Researcher: A lone glutamate stands out in this largely hydrophobic site on the non-canonical purine NTP pyrophosphatase of the Acinetobacter calcoaceticus/baumannii complex.

The target sequence is: MKIIVTTGNPCKLKELNHYMQGTEVSFVSRQTKIEELQTFNESELLNDKLEKAFAIFKEPVLVEHASLYLEILNNFPGGLTEIFWETLQADKFCELFKGTKIVAKTSIGYCDGRKTYNFEGISEGIVSNQPKGDRSFQWDCVFIPMGYEKTYAELGDEKLEISMRKKAFDLFKKFIEAQK

The starting minibinder is: QSPEDKELIADFMQDFVEEIEKKGVSIQTIKDFLKEQLKENKNFSPEMEEIIKKIINSSSKEEFRKLLKQFFALFQ

In silico complex, binder last:
């Protein structure tokens, strides 16, 4: 079973196929630019992105969105996480929010060609005192998952076992297995 | 977070609103977020709830930004 994903990042694609090991699913990258609906409502953003992706490919497609929720800001930025991060960057993010509670969420939208399905996983954590580890991937260098002392960036491959993304894809895997 | 950190956060949030408007995100998007927060969040003080309602009902960009800065200055 082949499912289209819109990421062109080989590392992301390898990770997705790792999560779906033992299933009939294999992901096929068809890189395309999909303008994200700018809204706090992450569910609305995800469903809009899924609708646009299916309209382009007209084949089974999966989209995802990662979002942050800061307790001190009453769960802002949510669906506006990308703009929020782009405005701050790592150093300022830590300066403003170090030591505060933060939730990371991965949301998955899947269209099988007839119906749509949504899955999500969360990781609770604390904002690091300063950026640590590789800064090349989003906010990984500022997010310390609950139960750990290292950022996602410092954890490296260990992140694959514990992340909000793994939790979301575990639910997707269960859904696929229940289809038979 | 210290009083100084809260003020820095409020100033950043004001600058952030300006940036999202430049990228085409409407003031209504922020109002819609605050409407959802009133409905779902029970941690707002009466003072915070009152200012959120004023933000939602604001009629000019100048009034909106002034009230939003006040809201983030009260945020705990």
């Amino acid at each position: 079973m082949k499912i289209i994903v819109t990421t062109g990042n080989p590392c992301k694609l390898k990770e997705l196929n790792h999560y779906m090991q033992g299933t009939e699913v294999s992901f096929v990258s068809r890189q395309t630019k999909i303008e994200e609906l700018q809204t706090f409502n992450e569910s609305e953003l995800l469903n809009d992105k899924l609708e646009k992706a299916f309209a382009i490919f007209k084949e089974p497609v999966l989209v995802e969105h990662a979002s942050l929720y800061l307790e001190i800001l009453n769960n802002f930025p949510g669906g506006l996480t990308e703009i929020f991060w782009e405005t701050l960057q790592a150093d300022k993010f830590c300066e403003l929010f170090k030591g505060t509670k933060i939730v990371a969420k991965t949301s998955i939208g899947y269209c099988d060609g007839r119906k749509t399905y949504n899955f999500e996983g969360i990781s609770e954590g604390i904002v690091s005192n300063q950026p640590k580890g590789d800064r090349s991937f989003q906010w990984d260098c500022v997010f310390i998952p609950m139960g750990y002392e290292k950022t996602y960036a410092e954890l490296g491959d260990e992140k694959l076992e514990i992340s909000m993304r793994k939790k979301a894809f575990d639910l997707f895997k269960k859904f696929i297995e229940a289809q038979k | 977070q210290s009083p100084e950190d809260k003020e820095l956060i409020a100033d950043f949030m004001q600058d952030f609103v300006e940036e999202i408007e430049k990228k085409g995100v409407s003031i209504q998007t922020i109002k819609d977020f605050l409407k959802e927060q009133l409905k779902e969040n029970k941690n707002f003080s009466p003072e915070m709830e009152e200012i959120i309602k004023k933000i939602i009902n604001s009629s000019s960009k100048e009034e909106f930004r002034k009230l939003l800065k006040q809201f983030f200055a009260l945020f705990q």

How do they meet?

Modeller: The binder's first helix lies across target Phe76, Ile83, Phe84, Leu88, Leu96 and Phe97, with binder Lys23 pairing with that glutamate, Glu86. Its second helix meets target Phe40, and its C-terminal end meets the Ile72 to Asn74 loop. All structures and binding effects here are computed, with no experiment behind them.

Researcher: The first mutant changes binder Leu8 to Trp and Phe16 to Tyr. Leu8 grazes target Leu96, while Phe16 rests against Phe76, Ile83 and Phe84. Stronger binder, weaker binder or no change?

Modeller: Weaker than the start, by prediction. No reliable pose emerges. A hydroxyl may suit that oily patch poorly, or tryptophan may be too bulky, but the edits cannot be separated.

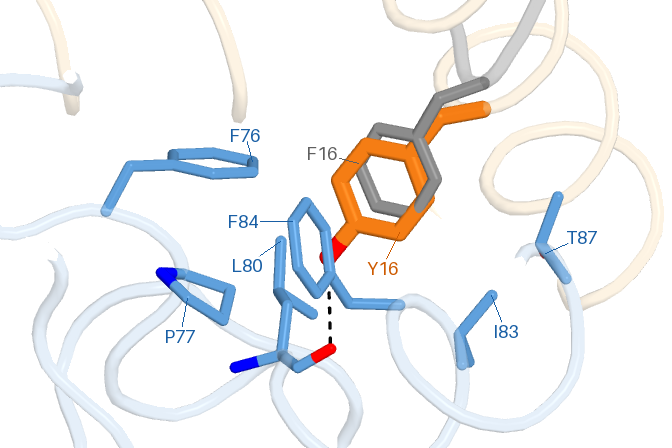
Phe16 to Tyr near target Phe76, Ile83 and Phe84, with the old side chain gray, the new one orange and target residues blue. The close-ups each come from a single predicted structure, whose polar contacts are dashed; the description keeps to bonds found in a majority of the models.

Researcher: What verdict would you give Phe12 to Met, Ile20 to Val and Thr29 to Val? Phe12 contacts target Phe84, Thr87, Leu88 and Leu96, Ile20 contacts Ile83, and Thr29 contacts Phe40.

Modeller: Very favourable; predicted binding goes up sharply, making this the incumbent, the design to beat. Met12 keeps those contacts except Thr87, Val20 only brushes Ile83, and Val29 meets Leu80 instead. Flexible methionine and nonpolar valine may fit these hydrophobic surfaces better, though no single edit can claim the gain.

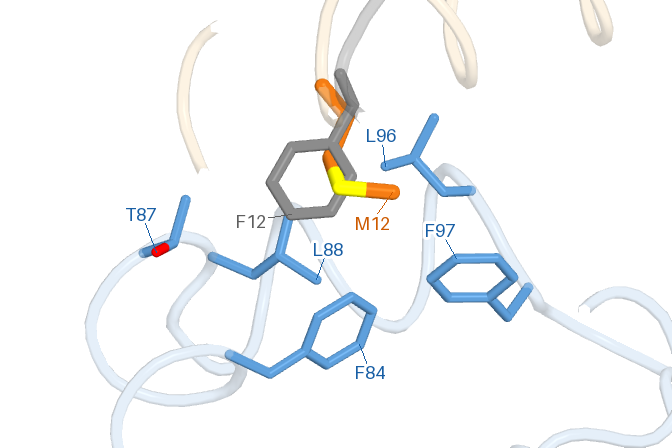
Phe12 to Met beside target Phe84, Leu88 and Leu96.

Researcher: What happens to affinity with Leu8 to Ile, Val20 to Glu and Phe44 to Val? The old residues lightly touch target Leu96, Ile83 and Asn74, respectively.

Modeller: Predicted affinity falls steeply, and no dependable pose remains. A charge beside hydrophobic Ile83 is one plausible cause among the three edits.

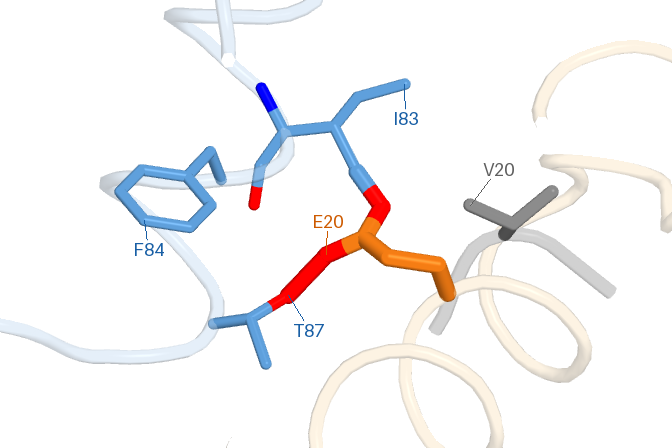
Val20 to Glu near target Ile83, Phe84 and Thr87.

Researcher: Binder Glu19 lies against target Ile83, close to the like charge of Glu86, and binder Phe33 contacts Phe40 and Phe76. Glu19 to Lys with Phe33 to Tyr would impair recognition. True?

Modeller: True, in the prediction. Lys19 keeps Ile83, and Tyr33 keeps both rings while adding hydrogen bonds to the backbone of target Asn74 and Asn75. Binder Val29 shifts from Leu80 to Thr39 and Phe40, so the new bonds may come with a poorer overall fit.

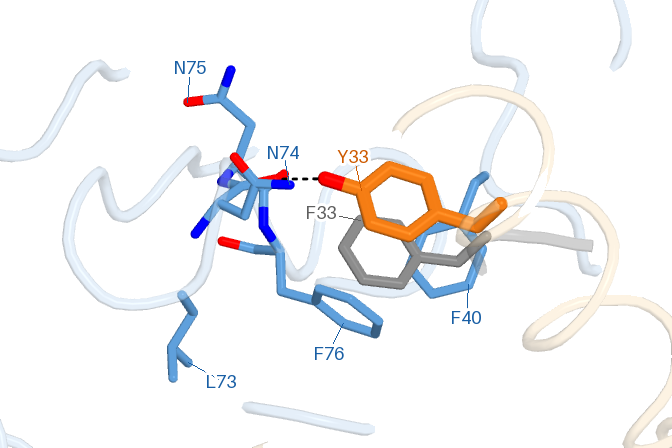
Phe33 to Tyr among target Phe40, Asn74, Asn75 and Phe76.

Researcher: Where would you place Glu19 to Lys paired with Asp15 to Gln: stronger, weaker or unchanged? Asp15 just reaches target Thr87.

Modeller: Weaker, as modelled. Gln15 still skims Thr87, and Lys19 rests on Ile83 and Glu86 without a salt bridge. Removing the apparent repulsion helps neither Lys19 mutant, although each carries another edit.

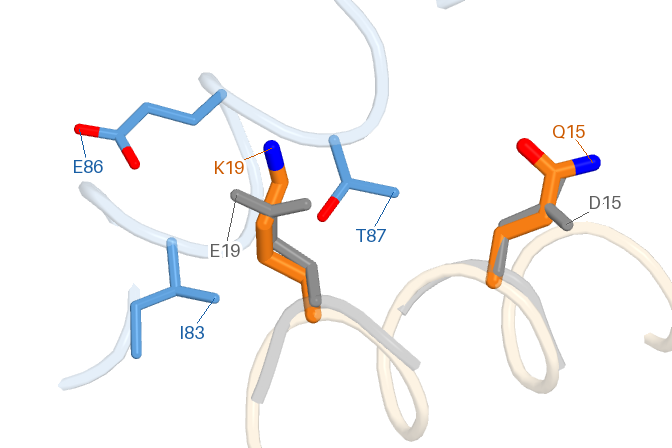
Glu19 to Lys and Asp15 to Gln near target Ile83, Glu86 and Thr87.

Researcher: Binder Phe72 makes only slight contact with target Leu73. Your verdict on Phe72 to Ile?

Modeller: Very unfavourable; computed binding drops heavily. Ile72 has no stable contact with the target. So small a loss hardly explains the result, and the ring may also support the binder's own fold.

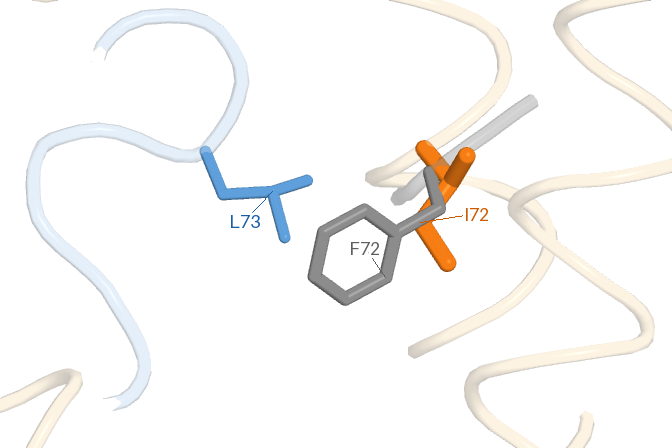
Phe72 to Ile beside target Leu73.

Researcher: Binder Gln76, the last residue, brushes target Ile72. How does affinity respond to Gln76 to Ile?

Modeller: It is predicted to fall a long way. Ile76 settles against Ile72, a seemingly suitable hydrophobic pairing, so the contacts leave this unexplained.

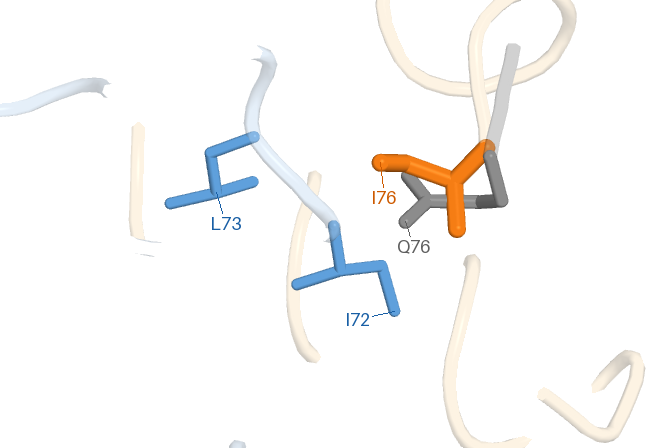
Gln76 to Ile near target Ile72 and Leu73.

Researcher: Binder Asp5 has no lasting target contact. Is it true that Asp5 to Phe would impair recognition?

Modeller: Not true; predicted recognition improves, and this becomes the incumbent. Phe5 reaches target Ile72, and binder Leu8 sits more firmly on Leu96. The ring probably covers nonpolar surface that a short, charged side chain leaves unused.

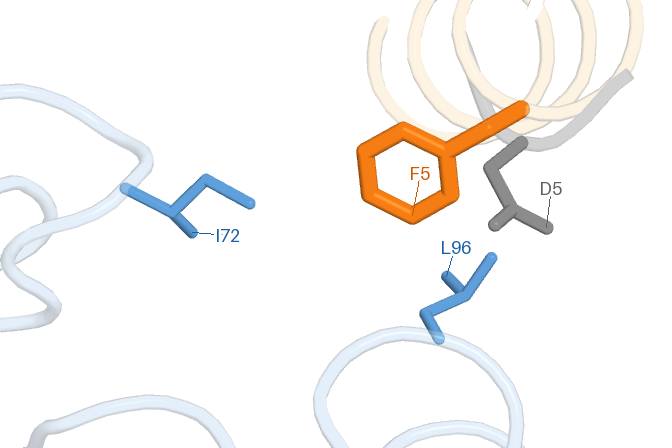
Asp5 to Phe near target Ile72 and Leu96.

Researcher: Now take Phe75 to Leu with Gln76 to Ile. Phe75 grazes target Ile72, Leu73 and Asn74, while Gln76 now holds no steady contact. Stronger, weaker or the same?

Modeller: Stronger, by prediction, and both edits join the incumbent. Leu75 nestles against Leu73 and Asn74, Ile76 meets Ile72, and binder Phe72 closes on Leu73. The smaller leucine may let this end seat better. Since Ile76 fares badly earlier, its effect seems to depend on Leu75, Phe5 or both.

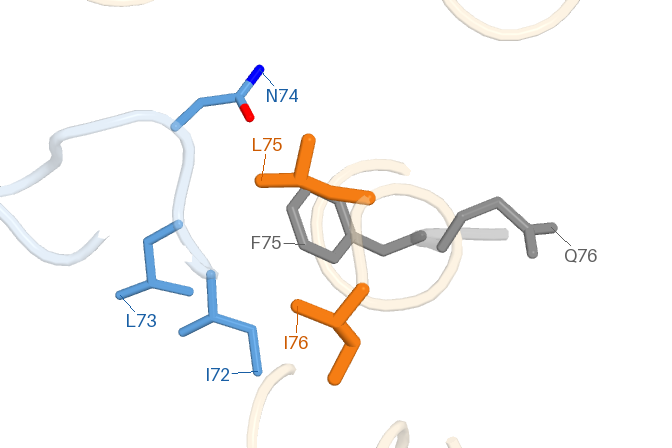
Phe75 to Leu and Gln76 to Ile along target Ile72, Leu73 and Asn74.

Researcher: Binder Lys23 leans on target Ile83 and forms a salt bridge with Glu86. How do you judge Lys23 to Arg?

Modeller: Neutral; predicted binding is about flat, so Lys23 stays. Arginine keeps both interactions, suggesting that either long, positive side chain serves.

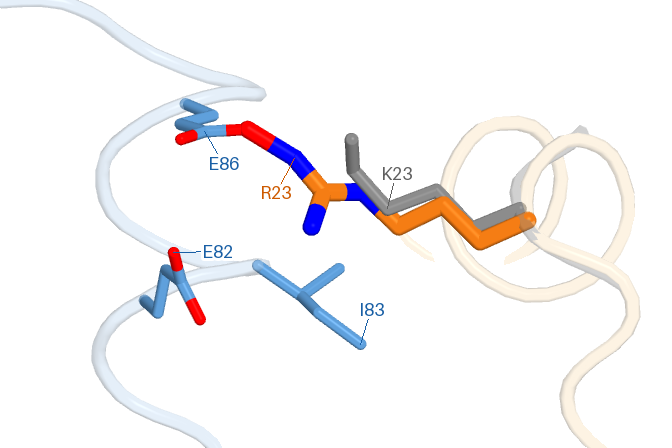
Lys23 to Arg near target Glu82, Ile83 and Glu86.

Researcher: What does affinity do when Lys23 to Arg comes with Phe44 to Tyr? Phe44 skims target Asn74.

Modeller: It falls in the model. Arg23 keeps the same partners and Tyr44 hydrogen-bonds to Asn74, but binder Phe5 loses Ile72. Arginine alone is neutral, which points to tyrosine or the combination, perhaps through that lost packing.

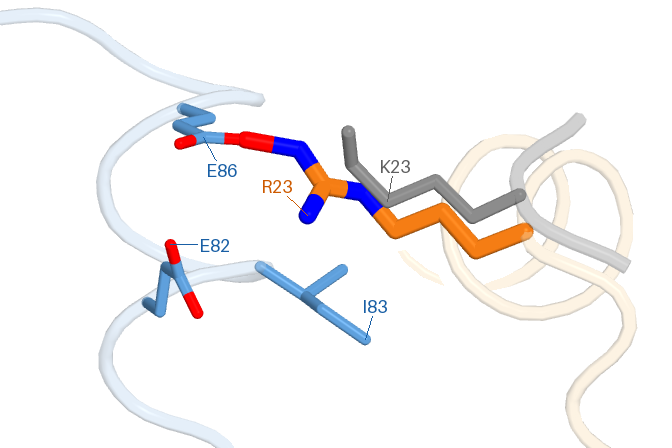
Lys23 to Arg, from the paired edits, beside target Ile83 and Glu86.

Researcher: Binder Leu8 is again only grazing target Leu96. Leu8 to Phe would impair recognition: true?

Modeller: True, and the predicted loss is large. Phe8 gets no firmer hold on Leu96, while binder Asp15 gains a salt bridge with target Lys92. These contacts do not account for the drop.

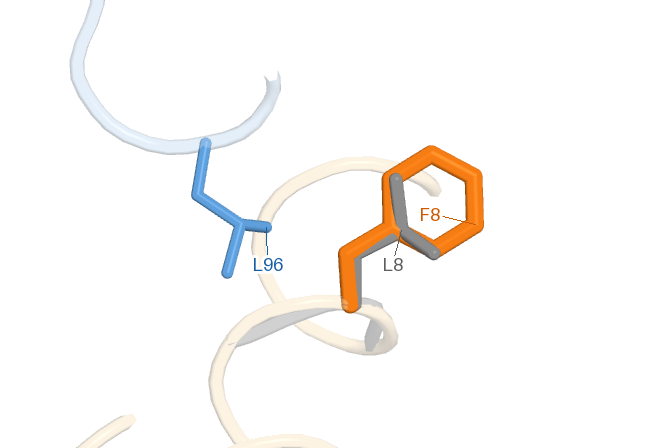
Leu8 to Phe beside target Leu96.

Researcher: Which bin takes Glu19 to Asn: stronger, weaker or unchanged? Glu19 still rests on target Ile83 near Glu86.

Modeller: Weaker, by prediction. Asn19 keeps Ile83 and hydrogen-bonds to Thr87, but binder Val29 loses Leu80. Glutamate may help position the binder or stabilise its helix, perhaps by pairing with Lys23 one turn away, which neither asparagine nor lysine could do.

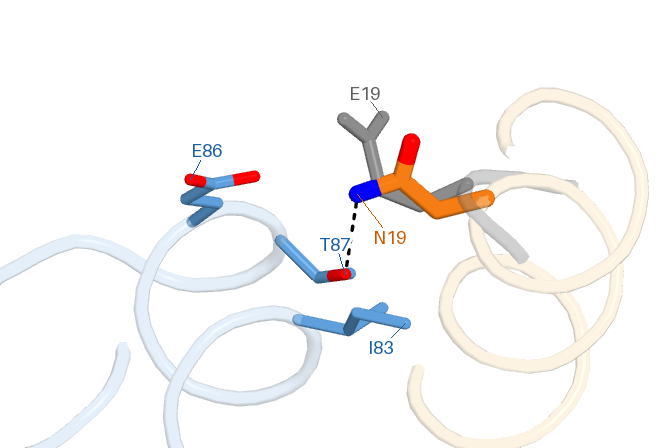
Glu19 to Asn near target Ile83, Glu86 and Thr87.

Researcher: What is your verdict on Met13 to Val, Leu34 to Tyr and Phe44 to Tyr? Met13 contacts target Phe76, Leu34 has no regular partner, and Phe44 brushes Asn74.

Modeller: Neutral; computed binding hardly moves, and the incumbent stays. Val13 loses Phe76, Tyr34 just reaches it, and Tyr44 packs and hydrogen-bonds with Asn74. Binder Asp32 and Glu36 gain Phe40, while Phe5 loses Ile72 and Gln37 loses its bond to Asn74. Gains and losses may cancel.

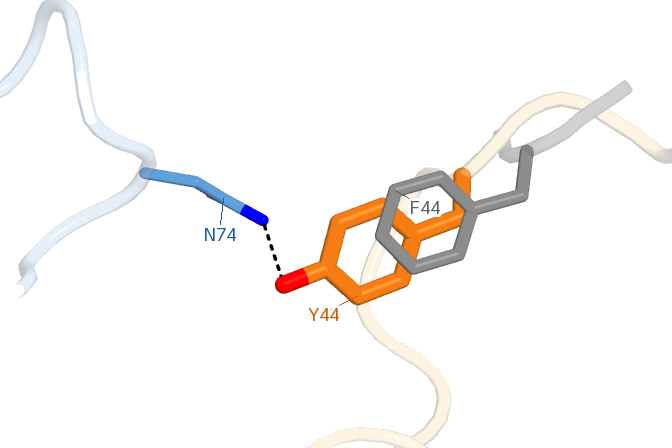
Phe44 to Tyr beside target Asn74.

Researcher: And affinity with Leu8 to Phe plus Glu19 to Asn, replacing residues that graze target Leu96 and rest on Ile83, respectively?

Modeller: Predicted affinity falls. Phe8 still skims Leu96, Asn19 keeps Ile83 and bonds to Thr87, and binder Asp15 pairs with Lys92. Each edit is unfavourable alone, and the added polar contacts evidently do not rescue them.

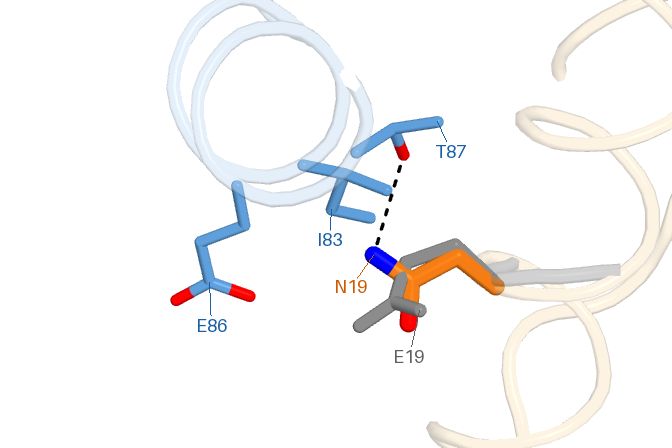
Glu19 to Asn, from the paired edits, beside target Ile83, Glu86 and Thr87.

Researcher: Which design comes out best overall?

Modeller: The one carrying Asp5 to Phe, Phe12 to Met, Ile20 to Val, Thr29 to Val, Phe75 to Leu and Gln76 to Ile. It is predicted to bind far better than the start, with a confidently modelled interface.

Its sequence is: QSPEFKELIADMMQDFVEEVEKKGVSIQVIKDFLKEQLKENKNFSPEMEEIIKKIINSSSKEEFRKLLKQFFALLI

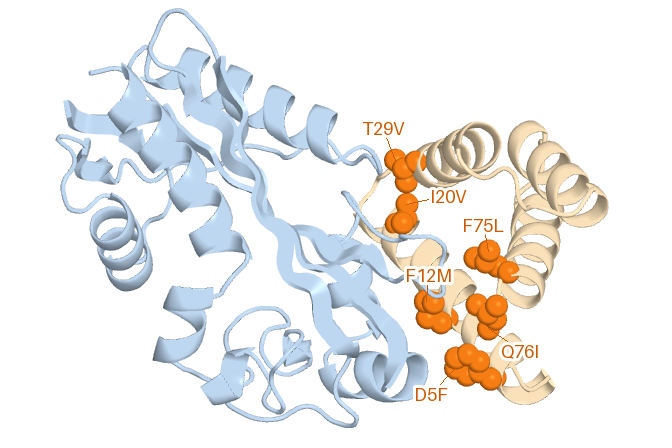
The final complex, with the target pale blue, the binder pale orange and side chains that differ from the start as orange spheres.

Researcher: What does this target want from a binder?

Modeller: The predictions favour broad hydrophobic coverage. On the binder's first helix, Phe5, Ile9, Met12, Met13, Phe16 and Val20 cover the target from Ile72 and Phe76 across Ile83 and Phe84 to Leu96 and Phe97. Binder Val29 and Phe33 add Leu80 and Phe40, while Phe72, Leu75 and Ile76 line the target's Ile72 to Asn74 loop. For polar contacts, they favour lysine or arginine at binder position 23 facing Glu86, with Gln37 bonding to Asn74.

They also favour keeping binder Leu8, Glu19 and Phe72, however modest or awkward their contacts look. Avoid phenylalanine at 8, asparagine at 19 and isoleucine at 72, and treat Ile76 as dependent on its surroundings. Tyrosine at 16 or 33, lysine at 19 and glutamate at 20 are suspect, though seen only alongside other edits. No mutant whose new side chain adds a hydrogen bond improves predicted binding, so the nonpolar fit comes first.